The binder covers a patch of short helices and connecting loops on a DsrE/DsrF-like family protein from Heliomicrobium. The surface is rich in acidic side chains, with lysines, prolines and other nonpolar groups among them. All structures and binding outcomes here are computed, and none has been measured.

The target sequence is: MKIIYHVGDMQGWPKVFNSLGGFFQVAPQSFDLLILANGPGVQGLVKTDNPQGDFSPYERLPELVEKGAKILACENALRRNNIDVKDLPAFVSTVSSSIVELAEKQAAGYSYIRA

The starting antibody Fv, numbered sequentially along each chain, is: VH: EVKLHQSGAELVNPGASVKISCKAPGYTSIENFIEWVKQRPGHGLEWIGEINPNSGRTNYNEKFKDKATFTADTSSNTAYMQLSSLTSDDSAVYYCAKRQSRYWGQGTTVTVSS VL: DIELTQSPSSMYASLGERVTITCKASQDVKLFLNWFQQKPGKSPKTLIYHARYLFDGVPSRFSGSGSGQDYSLIISSLEFEDMGIYYCLQESSSTSTFGGGTKLELK

The predicted pose of the binder on its target:
């Protein structure tokens, strides 16, 4: 089972944790789960102020990684959001173009889910 | 190489205040927290707290919330820690660090005279 | 606050030995655990960040492992320059905490 989960904004992060919580309980023994952040969604990959105080994806990203997810960040989105690649968690990788990555993965049999 | 540069050693009187500076390159990242760490002679490291210079958000170790105050000046890329009401227990080397303590300053020795 | 307990507090080891230093957290720190080395009179130096990732320029004989509450720093074959004090730090919450340190001395 191959999934690429796309997070394009900060409002998508609560949905990622909710839906993947259920997925990990019923997932097959072997799966390939990618989580790709682009646009403003990359802000969830770094420690930031959150005056709303409700949800912090940053502090929970290790939960996803420890369960086998791979987290990817679009380099163009990082630059547009003033995020240095060196400030990402060590377990986050980058891709140069989110559009190319999404297209290639879908062509390789990944199911696309927009958060 | 990214390095943090701290102000020089301080010899101060009990009850006074001291302000330590930490000049760090690149306050442009939203993850750009500057952390402060205390080390008394012969003791381990203690985390005092942190400031995000871009937003002004601070997080303090409860032990130090009445002792330390953080400020920052983004125009000079400099963070500051003020220590107030100094006692001999405040005599220590103080470090600043950046990006989750991955890069460290050279340390600033504060000696509180008795 | 999250407490970190390092073990041992001090140890002696011979060149070429495998050394293991542990850090136990009072609660789950979710991989947000870093390791530092400090030599006398020097600033701490980052070795491992986020449990198991080597900081740039750190020799490959250093590695980190663990999850949840239990973490380890491993030196696969001790070298003379590895003498010093080792600290863990958790950064899983808005406040961070250092472990008490482990002094590593040549036998």
């Amino acid at each position: 089972m191959k999934i690429i989960y796309h997070v394009g904004d900060m409002q998508g992060w609560p949905k990622v944790f909710n839906s993947l919580g259920g997925f990990f309980q019923v997932a097959p023994q072997s799966f390939d789960l990618l989580i790709l952040a682009n646009g403003p969604g990359v802000q969830g990959l770094v420690k930031t102020d959150n005056p709303q105080g409700d949800f912090s994806p940053y502090e929970r990203l290790p939960e996803l990684v420890e369960k086998g997810a791979k987290i990817l960040a679009c380099e163009n989105a990082l630059r547009r959001n003033n995020i240095d690649v060196k400030d990402l968690p060590a377990f986050v990788s980058t891709v140069s173009s989110s559009i190319v990555e999404l297209a290639e993965k879908q062509a390789a049999g990944y199911s696309y889910i927009r958060a | 190489e990214v390095k943090l540069h701290q102000s020089g050693a301080e010899l101060v009187n009990p009850g006074a205040s001291v302000k330590i500076s930490c000049k760090a390159p690149g306050y442009t990242s939203i993850e750009n927290f500057i952390e402060w760490v205390k080390q008394r002679p012969g003791h381990g490291l203690e985390w005092i707290g942190e400031i995000n210079p871009n937003s002004g958000r601070t997080n303090y170790n409860e032990k130090f919330k009445d002792k330390a105050t953080f400020t920052a000046d983004t125009s000079s890329n400099t963070a500051y820690m003020q220590l107030s009401s100094l006692t001999s227990d405040d005599s220590a080397v103080y470090y600043c660090a950046k990006r989750q303590s991955r890069y460290w300053g050279q340390g600033t020795t504060v000696t509180v005279s008795s | 606050d999250i407490e970190l307990t390092q073990s041992p507090s001090s140890m002696y080891a011979s060149l070429g030995e495998r050394v293991t230093i542990t850090c136990k957290a009072s609660q789950d720190v979710k991989l947000f655990l870093n390791w530092f080395q400090q030599k006398p009179g020097k600033s701490p130096k980052t070795l491992i960040y986020h449990a198991r990732y080597l900081f740039d320029g750190v020799p490959s004989r250093f590695s980190g492992s663990g999850s949840g509450q239990d973490y380890s720093l491993i030196i696969s074959s001790l070298e003379f320059e590895d003498m010093g004090i080792y600290y863990c730090l958790q950064e899983s919450s808005s406040t961070s905490t250092f472990g008490g340190g482990t002094k590593l001395e040549l036998k």

Light-chain Leu31, in CDR-L1, packs against target Pro62 and Glu66, while light-chain Ser93, in CDR-L3, grazes target Lys47. Does swapping Leu31 to Thr and Ser93 to Asp raise binding?

Prediction: It doesn't; it lowers it sharply, and the variant has no reliable placement on the target. Threonine may be too short to cover the proline, and aspartate adds charge facing an acidic surface, but the two effects cannot be separated. The starting sequence remains the working design.

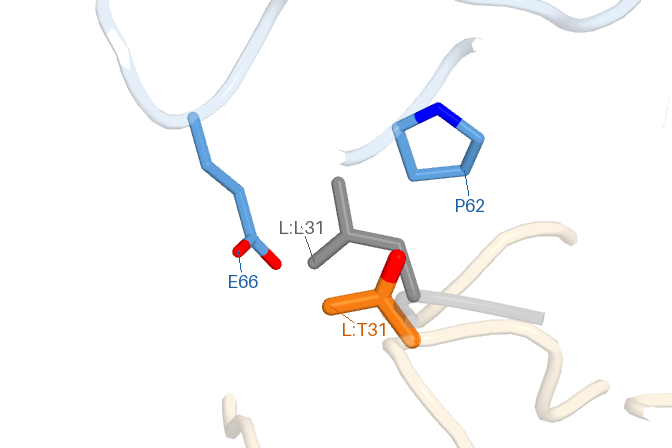
Light-chain Leu31 to Thr beside target Pro62 and Glu66, with the old side chain gray, the new one orange and target residues blue. These views use one predicted model apiece and draw its polar contacts as dashes; only those that persist from model to model count as bonds in the text.

Heavy-chain Thr28, in CDR-H1, only brushes target Asn82. What verdict describes the binding consequence of Thr28 to Tyr?

Prediction: None. The tyrosine finds no lasting partner, which probably explains why its bulk adds nothing. Contacts appear elsewhere, including salt bridges to target Asp87 and Glu66, without a net benefit. Thr28 stays.

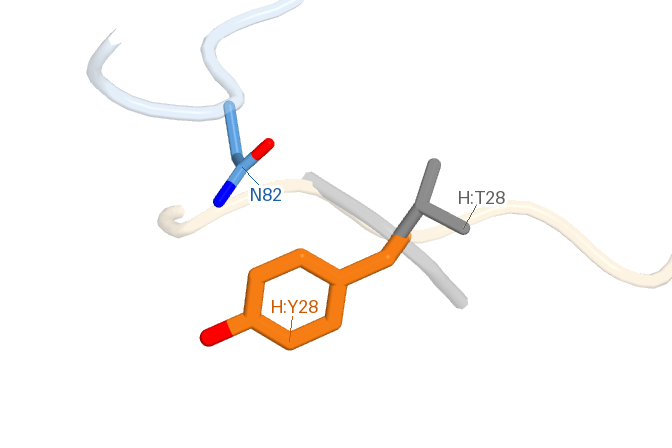
Heavy-chain Thr28 to Tyr near target Asn82.

Light-chain Tyr53, in CDR-L2, rests on target Ala90 and Phe91. Does Tyr53 to Phe improve binding, or is it a liability?

Prediction: It's a liability, and Tyr53 is retained. Phenylalanine touches the same two residues. Light-chain His50 gains contact with target Phe91, while heavy-chain Ile30 loses target Val46. Removing the hydroxyl may shift the fit, but the contacts offer no clear explanation.

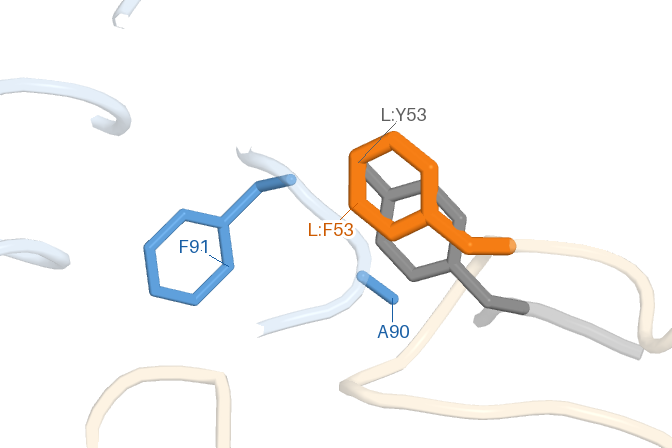
Light-chain Tyr53 to Phe against target Ala90 and Phe91.

Heavy-chain Glu31, in CDR-H1, lies against target Val46 and Lys47. Is the Glu31 to Asn variant a stronger or weaker binder than the working design?

Prediction: Stronger. Asparagine keeps the Val46 contact and gives up Lys47. Glutamate formed no salt bridge with that lysine, so the gain may come from shedding an unpaired negative charge near target Asp87. This variant becomes the working design.

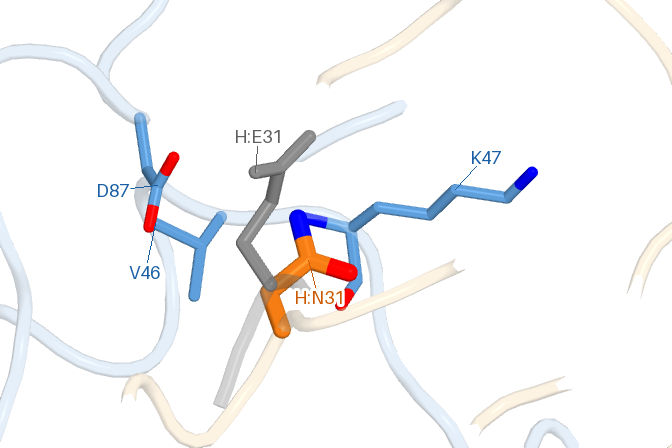
Heavy-chain Glu31 to Asn with target Val46, Lys47 and Asp87.

Heavy-chain Asn31 now touches target Val46, and heavy-chain Arg99, in CDR-H3, has no stable target contact. Is the effect of Asn31 to Glu with Arg99 to Asp on affinity enhancing, neutral or detrimental?

Prediction: Strongly detrimental, with no trustworthy bound arrangement. The variant amounts to the starting design plus Asp99, and the starting design does dock, which points to Asp99 as the main problem. Turning a positive charge negative probably brings repulsion from the target's acidic groups. Neither swap is kept.

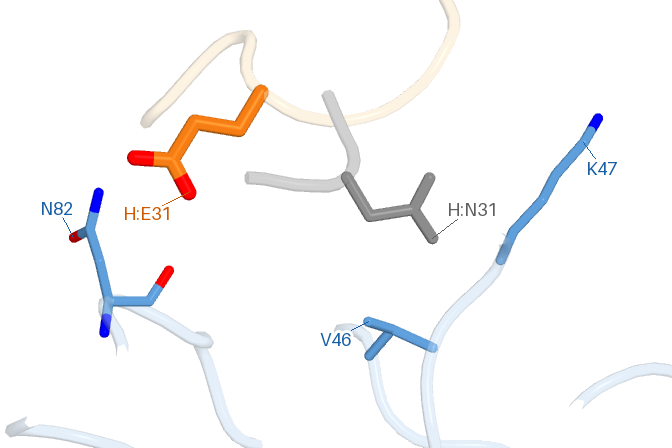
Heavy-chain Asn31 to Glu, with the variant laid onto the earlier design's pose, near target Val46, Lys47 and Asn82.

Heavy-chain Arg102, in CDR-H3, hydrogen-bonds to the backbone of target Lys86. Light-chain Lys30, in CDR-L1, packs on target Pro62 and forms a salt bridge with Glu63. Do Arg102 to Tyr and Lys30 to Asn together raise binding?

Prediction: They don't; binding falls steeply, and the complex can no longer be modelled with confidence. Both swaps remove a positive side chain with a specific polar partner, so either could be responsible. The working design keeps both original residues.

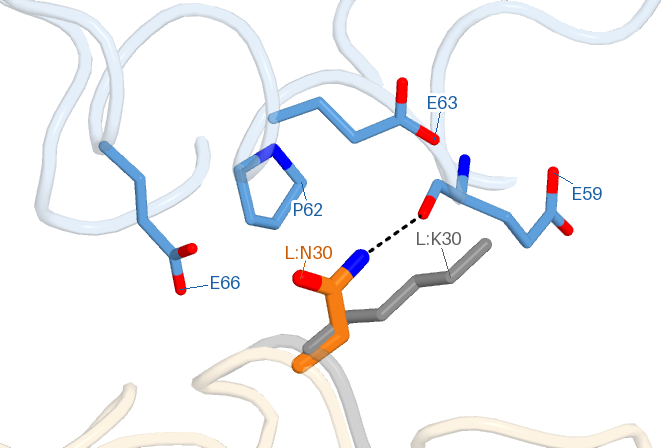
Light-chain Lys30 to Asn beside target Glu59, Pro62, Glu63 and Glu66.

Heavy-chain Gln100, in CDR-H3, makes a hydrogen bond with target Tyr58. How does binding change with Gln100 to Ile?

Prediction: Negligibly. Isoleucine cannot make that bond and holds no other contact, while heavy-chain Arg102 settles against target Lys86. The bond may be worth little, or its loss may be offset. Gln100 stays.

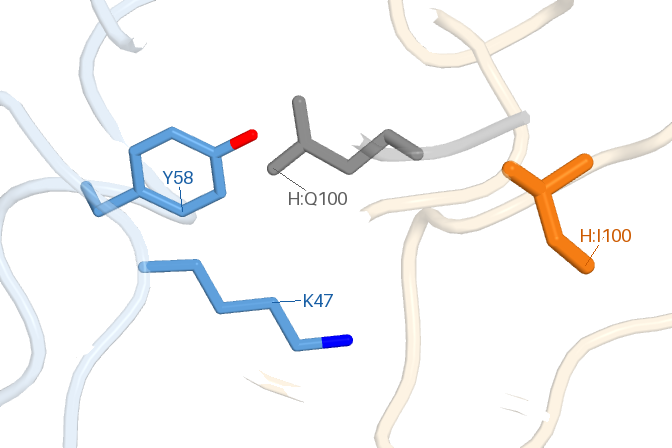
Heavy-chain Gln100 to Ile near target Lys47 and Tyr58.

Light-chain Phe32, in CDR-L1, lies across Tyr58, Glu59 and Pro62 of a target helix. Does Phe32 to Ser help binding, or is it a liability?

Prediction: It's a severe liability, leaving no dependable docking position. Serine is small and polar, and cannot replace the broad face a ring offers to tyrosine and proline. Because this swap comes alone, it suggests that Phe32 is an anchor, and the working design retains it.

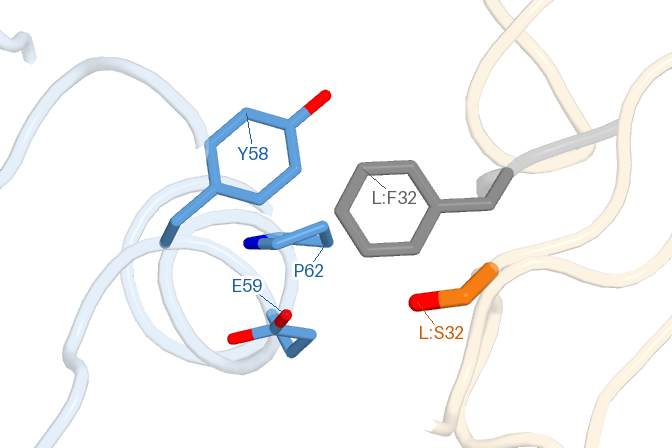
Light-chain Phe32 to Ser with target Tyr58, Glu59 and Pro62.

Heavy-chain Glu50, in CDR-H2, forms a salt bridge with target Lys47. Does the Glu50 to Asp variant bind more strongly or more weakly than the working design?

Prediction: Neither; it is about on par. Aspartate, one carbon shorter, loses the bridge. New packing, of heavy-chain Asn31 on target Asp87 and heavy-chain Phe33 on target Thr48, may compensate. Glu50 is carried forward.

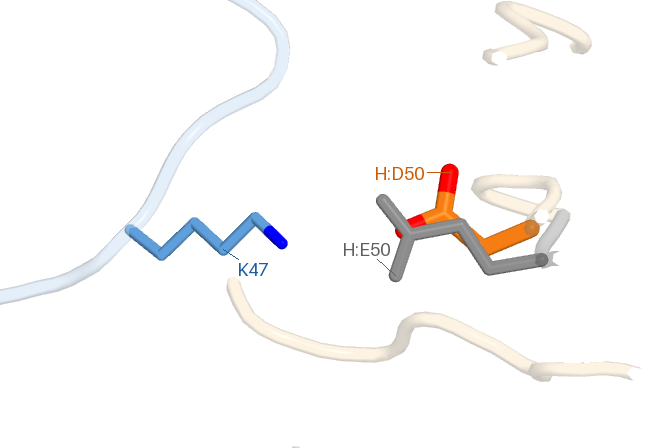
Heavy-chain Glu50 to Asp near target Lys47.

Heavy-chain Phe33, in CDR-H1, packs against target Lys47, while heavy-chain Arg99 still lacks a steady partner. How would you classify Phe33 to Tyr with Arg99 to Tyr: enhancing, neutral or detrimental to affinity?

Prediction: Strongly enhancing, and both swaps enter the working design. Tyr33 keeps Lys47, adds target Thr48, and hydrogen-bonds to the side chain and backbone of target Asp49. Tyr99 packs against target Asp84, Lys86 and Asp87 and hydrogen-bonds to Asp84. Elsewhere, heavy-chain Val2 meets target Lys86 and heavy-chain Arg57 reaches target Pro51. Tyrosine plausibly suits both sites by pairing a ring for packing with a hydroxyl for aspartates, though this variant cannot divide the credit.

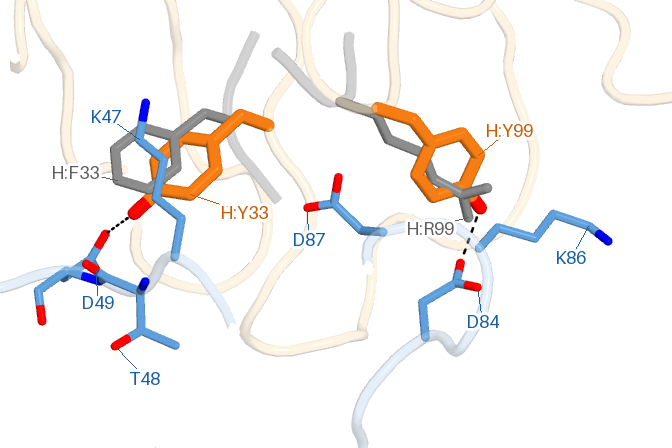
Heavy-chain Arg99 to Tyr and Phe33 to Tyr among target Lys47, Thr48, Asp49, Asp84, Lys86 and Asp87.

Heavy-chain Ser29, in CDR-H1, makes only light contact with target Asn82 and Asp84. Does Ser29 to Gly raise binding?

Prediction: It doesn't; binding is flat. Glycine still skims Asn82, and heavy-chain Arg102 loses a hydrogen bond to the backbone of target Leu88. The serine side chain seems to contribute little here, but with no gain from the swap, it stays.

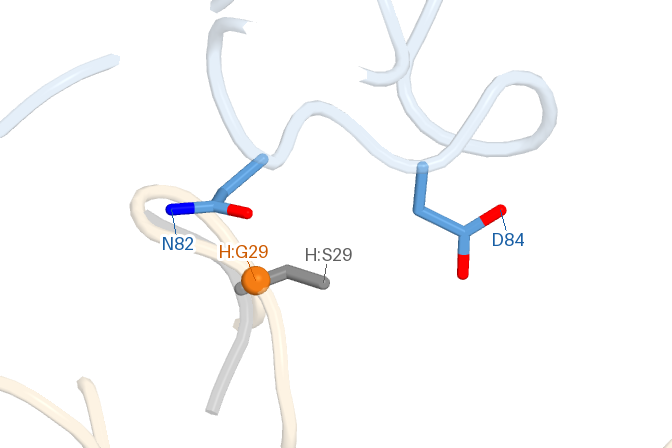
Heavy-chain Ser29 to Gly near target Asn82 and Asp84.

Heavy-chain Tyr99 engages target Asp84, Lys86 and Asp87, whereas light-chain Glu91, in CDR-L3, has no regular target contact. Which verdict describes the binding consequence of Tyr99 to Pro with Glu91 to Asp?

Prediction: Decline, and a large one. Neither new residue holds the target, and heavy-chain Val2 loses target Lys86. Proline removes the ring and hydroxyl and may distort CDR-H3, making it the likelier cause, although Asp91 could contribute. Both swaps are dropped.

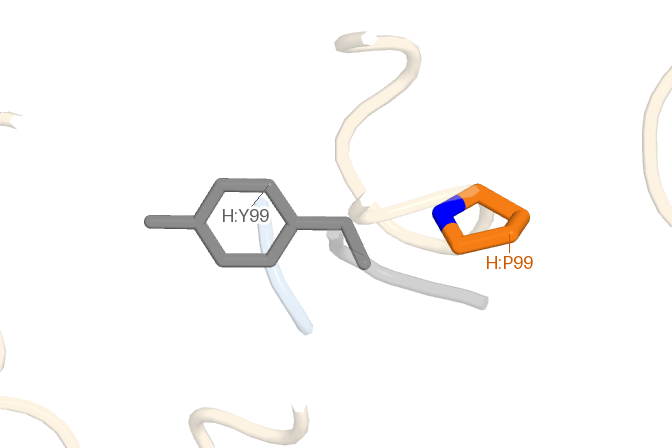
Heavy-chain Tyr99 to Pro, with the old binder laid onto the new pose and no target residue close enough to be drawn.

Heavy-chain Tyr99 both packs on that target loop region and hydrogen-bonds to its Asp84. Is Tyr99 to Asn, on its own, an improvement or a liability?

Prediction: It's a liability. Asparagine hydrogen-bonds to target Asp87 but loses the packing and the Asp84 bond, and the heavy-chain Thr28 backbone lets go of target Asn82. This suggests that tyrosine's size and reach supply something a small polar group cannot. Tyr99 stays.

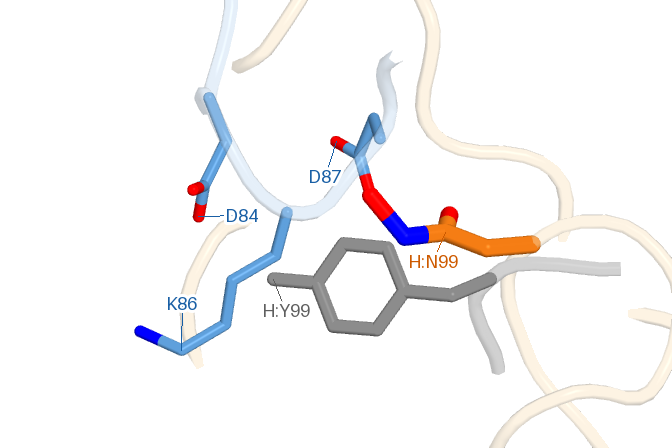
Heavy-chain Tyr99 to Asn with target Asp84, Lys86 and Asp87.

Heavy-chain Arg57, in CDR-H2, leans on target Asp49 and Pro51. Is the Arg57 to Lys variant a stronger or weaker binder than the working design?

Prediction: Neither; the two are about level. Lysine keeps Asp49 and loses Pro51, so a long positive side chain appears sufficient and the proline contact minor. Arg57 is retained.

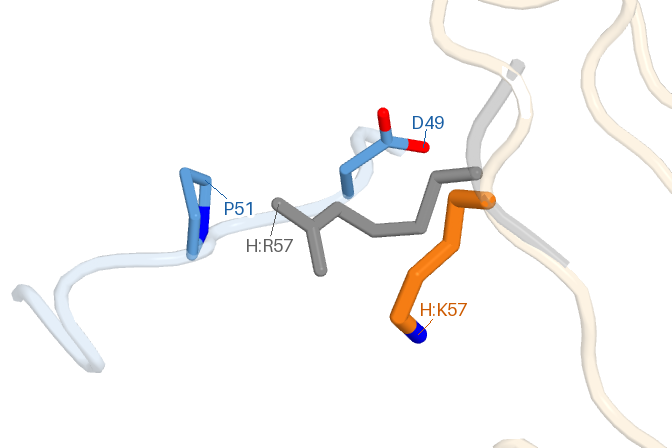
Heavy-chain Arg57 to Lys beside target Asp49 and Pro51.

Light-chain Tyr49, a framework residue next to CDR-L2, packs against target Ala90. Is Tyr49 to Val enhancing, neutral or detrimental to affinity?

Prediction: Enhancing, and the swap joins the working design. Valine touches the same alanine. A compact nonpolar group may fit more comfortably there, but the unchanged contact leaves the gain unexplained.

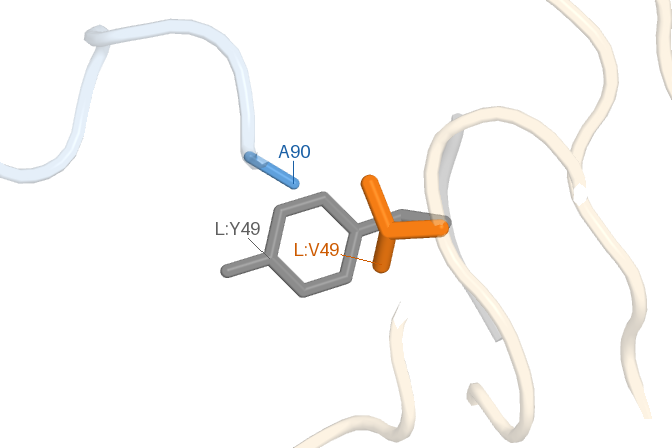
Light-chain Tyr49 to Val against target Ala90.

The best design overall combines heavy-chain Glu31 to Asn, Phe33 to Tyr and Arg99 to Tyr with light-chain Tyr49 to Val. It has a confidently modelled interface and is predicted to bind far better than the start.

Its sequence is: VH: EVKLHQSGAELVNPGASVKISCKAPGYTSINNYIEWVKQRPGHGLEWIGEINPNSGRTNYNEKFKDKATFTADTSSNTAYMQLSSLTSDDSAVYYCAKYQSRYWGQGTTVTVSS VL: DIELTQSPSSMYASLGERVTITCKASQDVKLFLNWFQQKPGKSPKTLIVHARYLFDGVPSRFSGSGSGQDYSLIISSLEFEDMGIYYCLQESSSTSTFGGGTKLELK

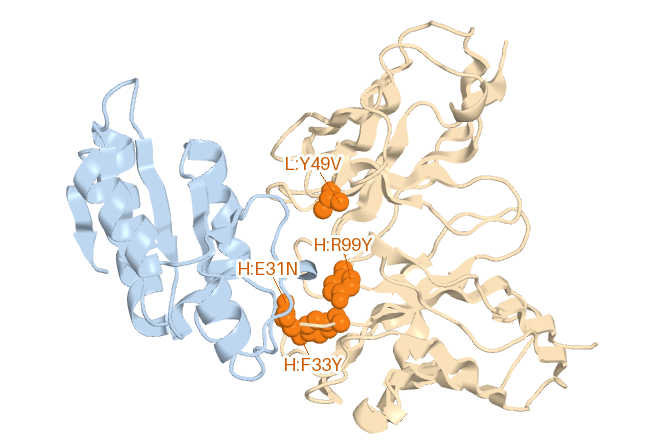
The whole final complex, with the target pale blue, the binder pale orange and side chains that differ from the start as orange spheres.

On this target, the predictions favor an aromatic ring at light-chain 32 over the helix bearing Tyr58 and Pro62, and tyrosine at heavy-chain 99 against target Asp84, Lys86 and Asp87. They favor neutral asparagine at heavy-chain 31 and, beside target Ala90, valine at light-chain 49 and tyrosine at light-chain 53. Heavy-chain Tyr33, bonding to target Asp49, is worth keeping, as are light-chain Lys30 and Leu31 and heavy-chain Arg102, though each is tested only alongside another swap. Heavy-chain 28, 29, 50, 57 and 100 each tolerate the one alternative tried. The predictions argue against shrinking the rings at light-chain 32 and heavy-chain 99, removing the hydroxyl at light-chain 53, or placing negative charge at heavy-chain 31 or 99, close to the target's aspartates.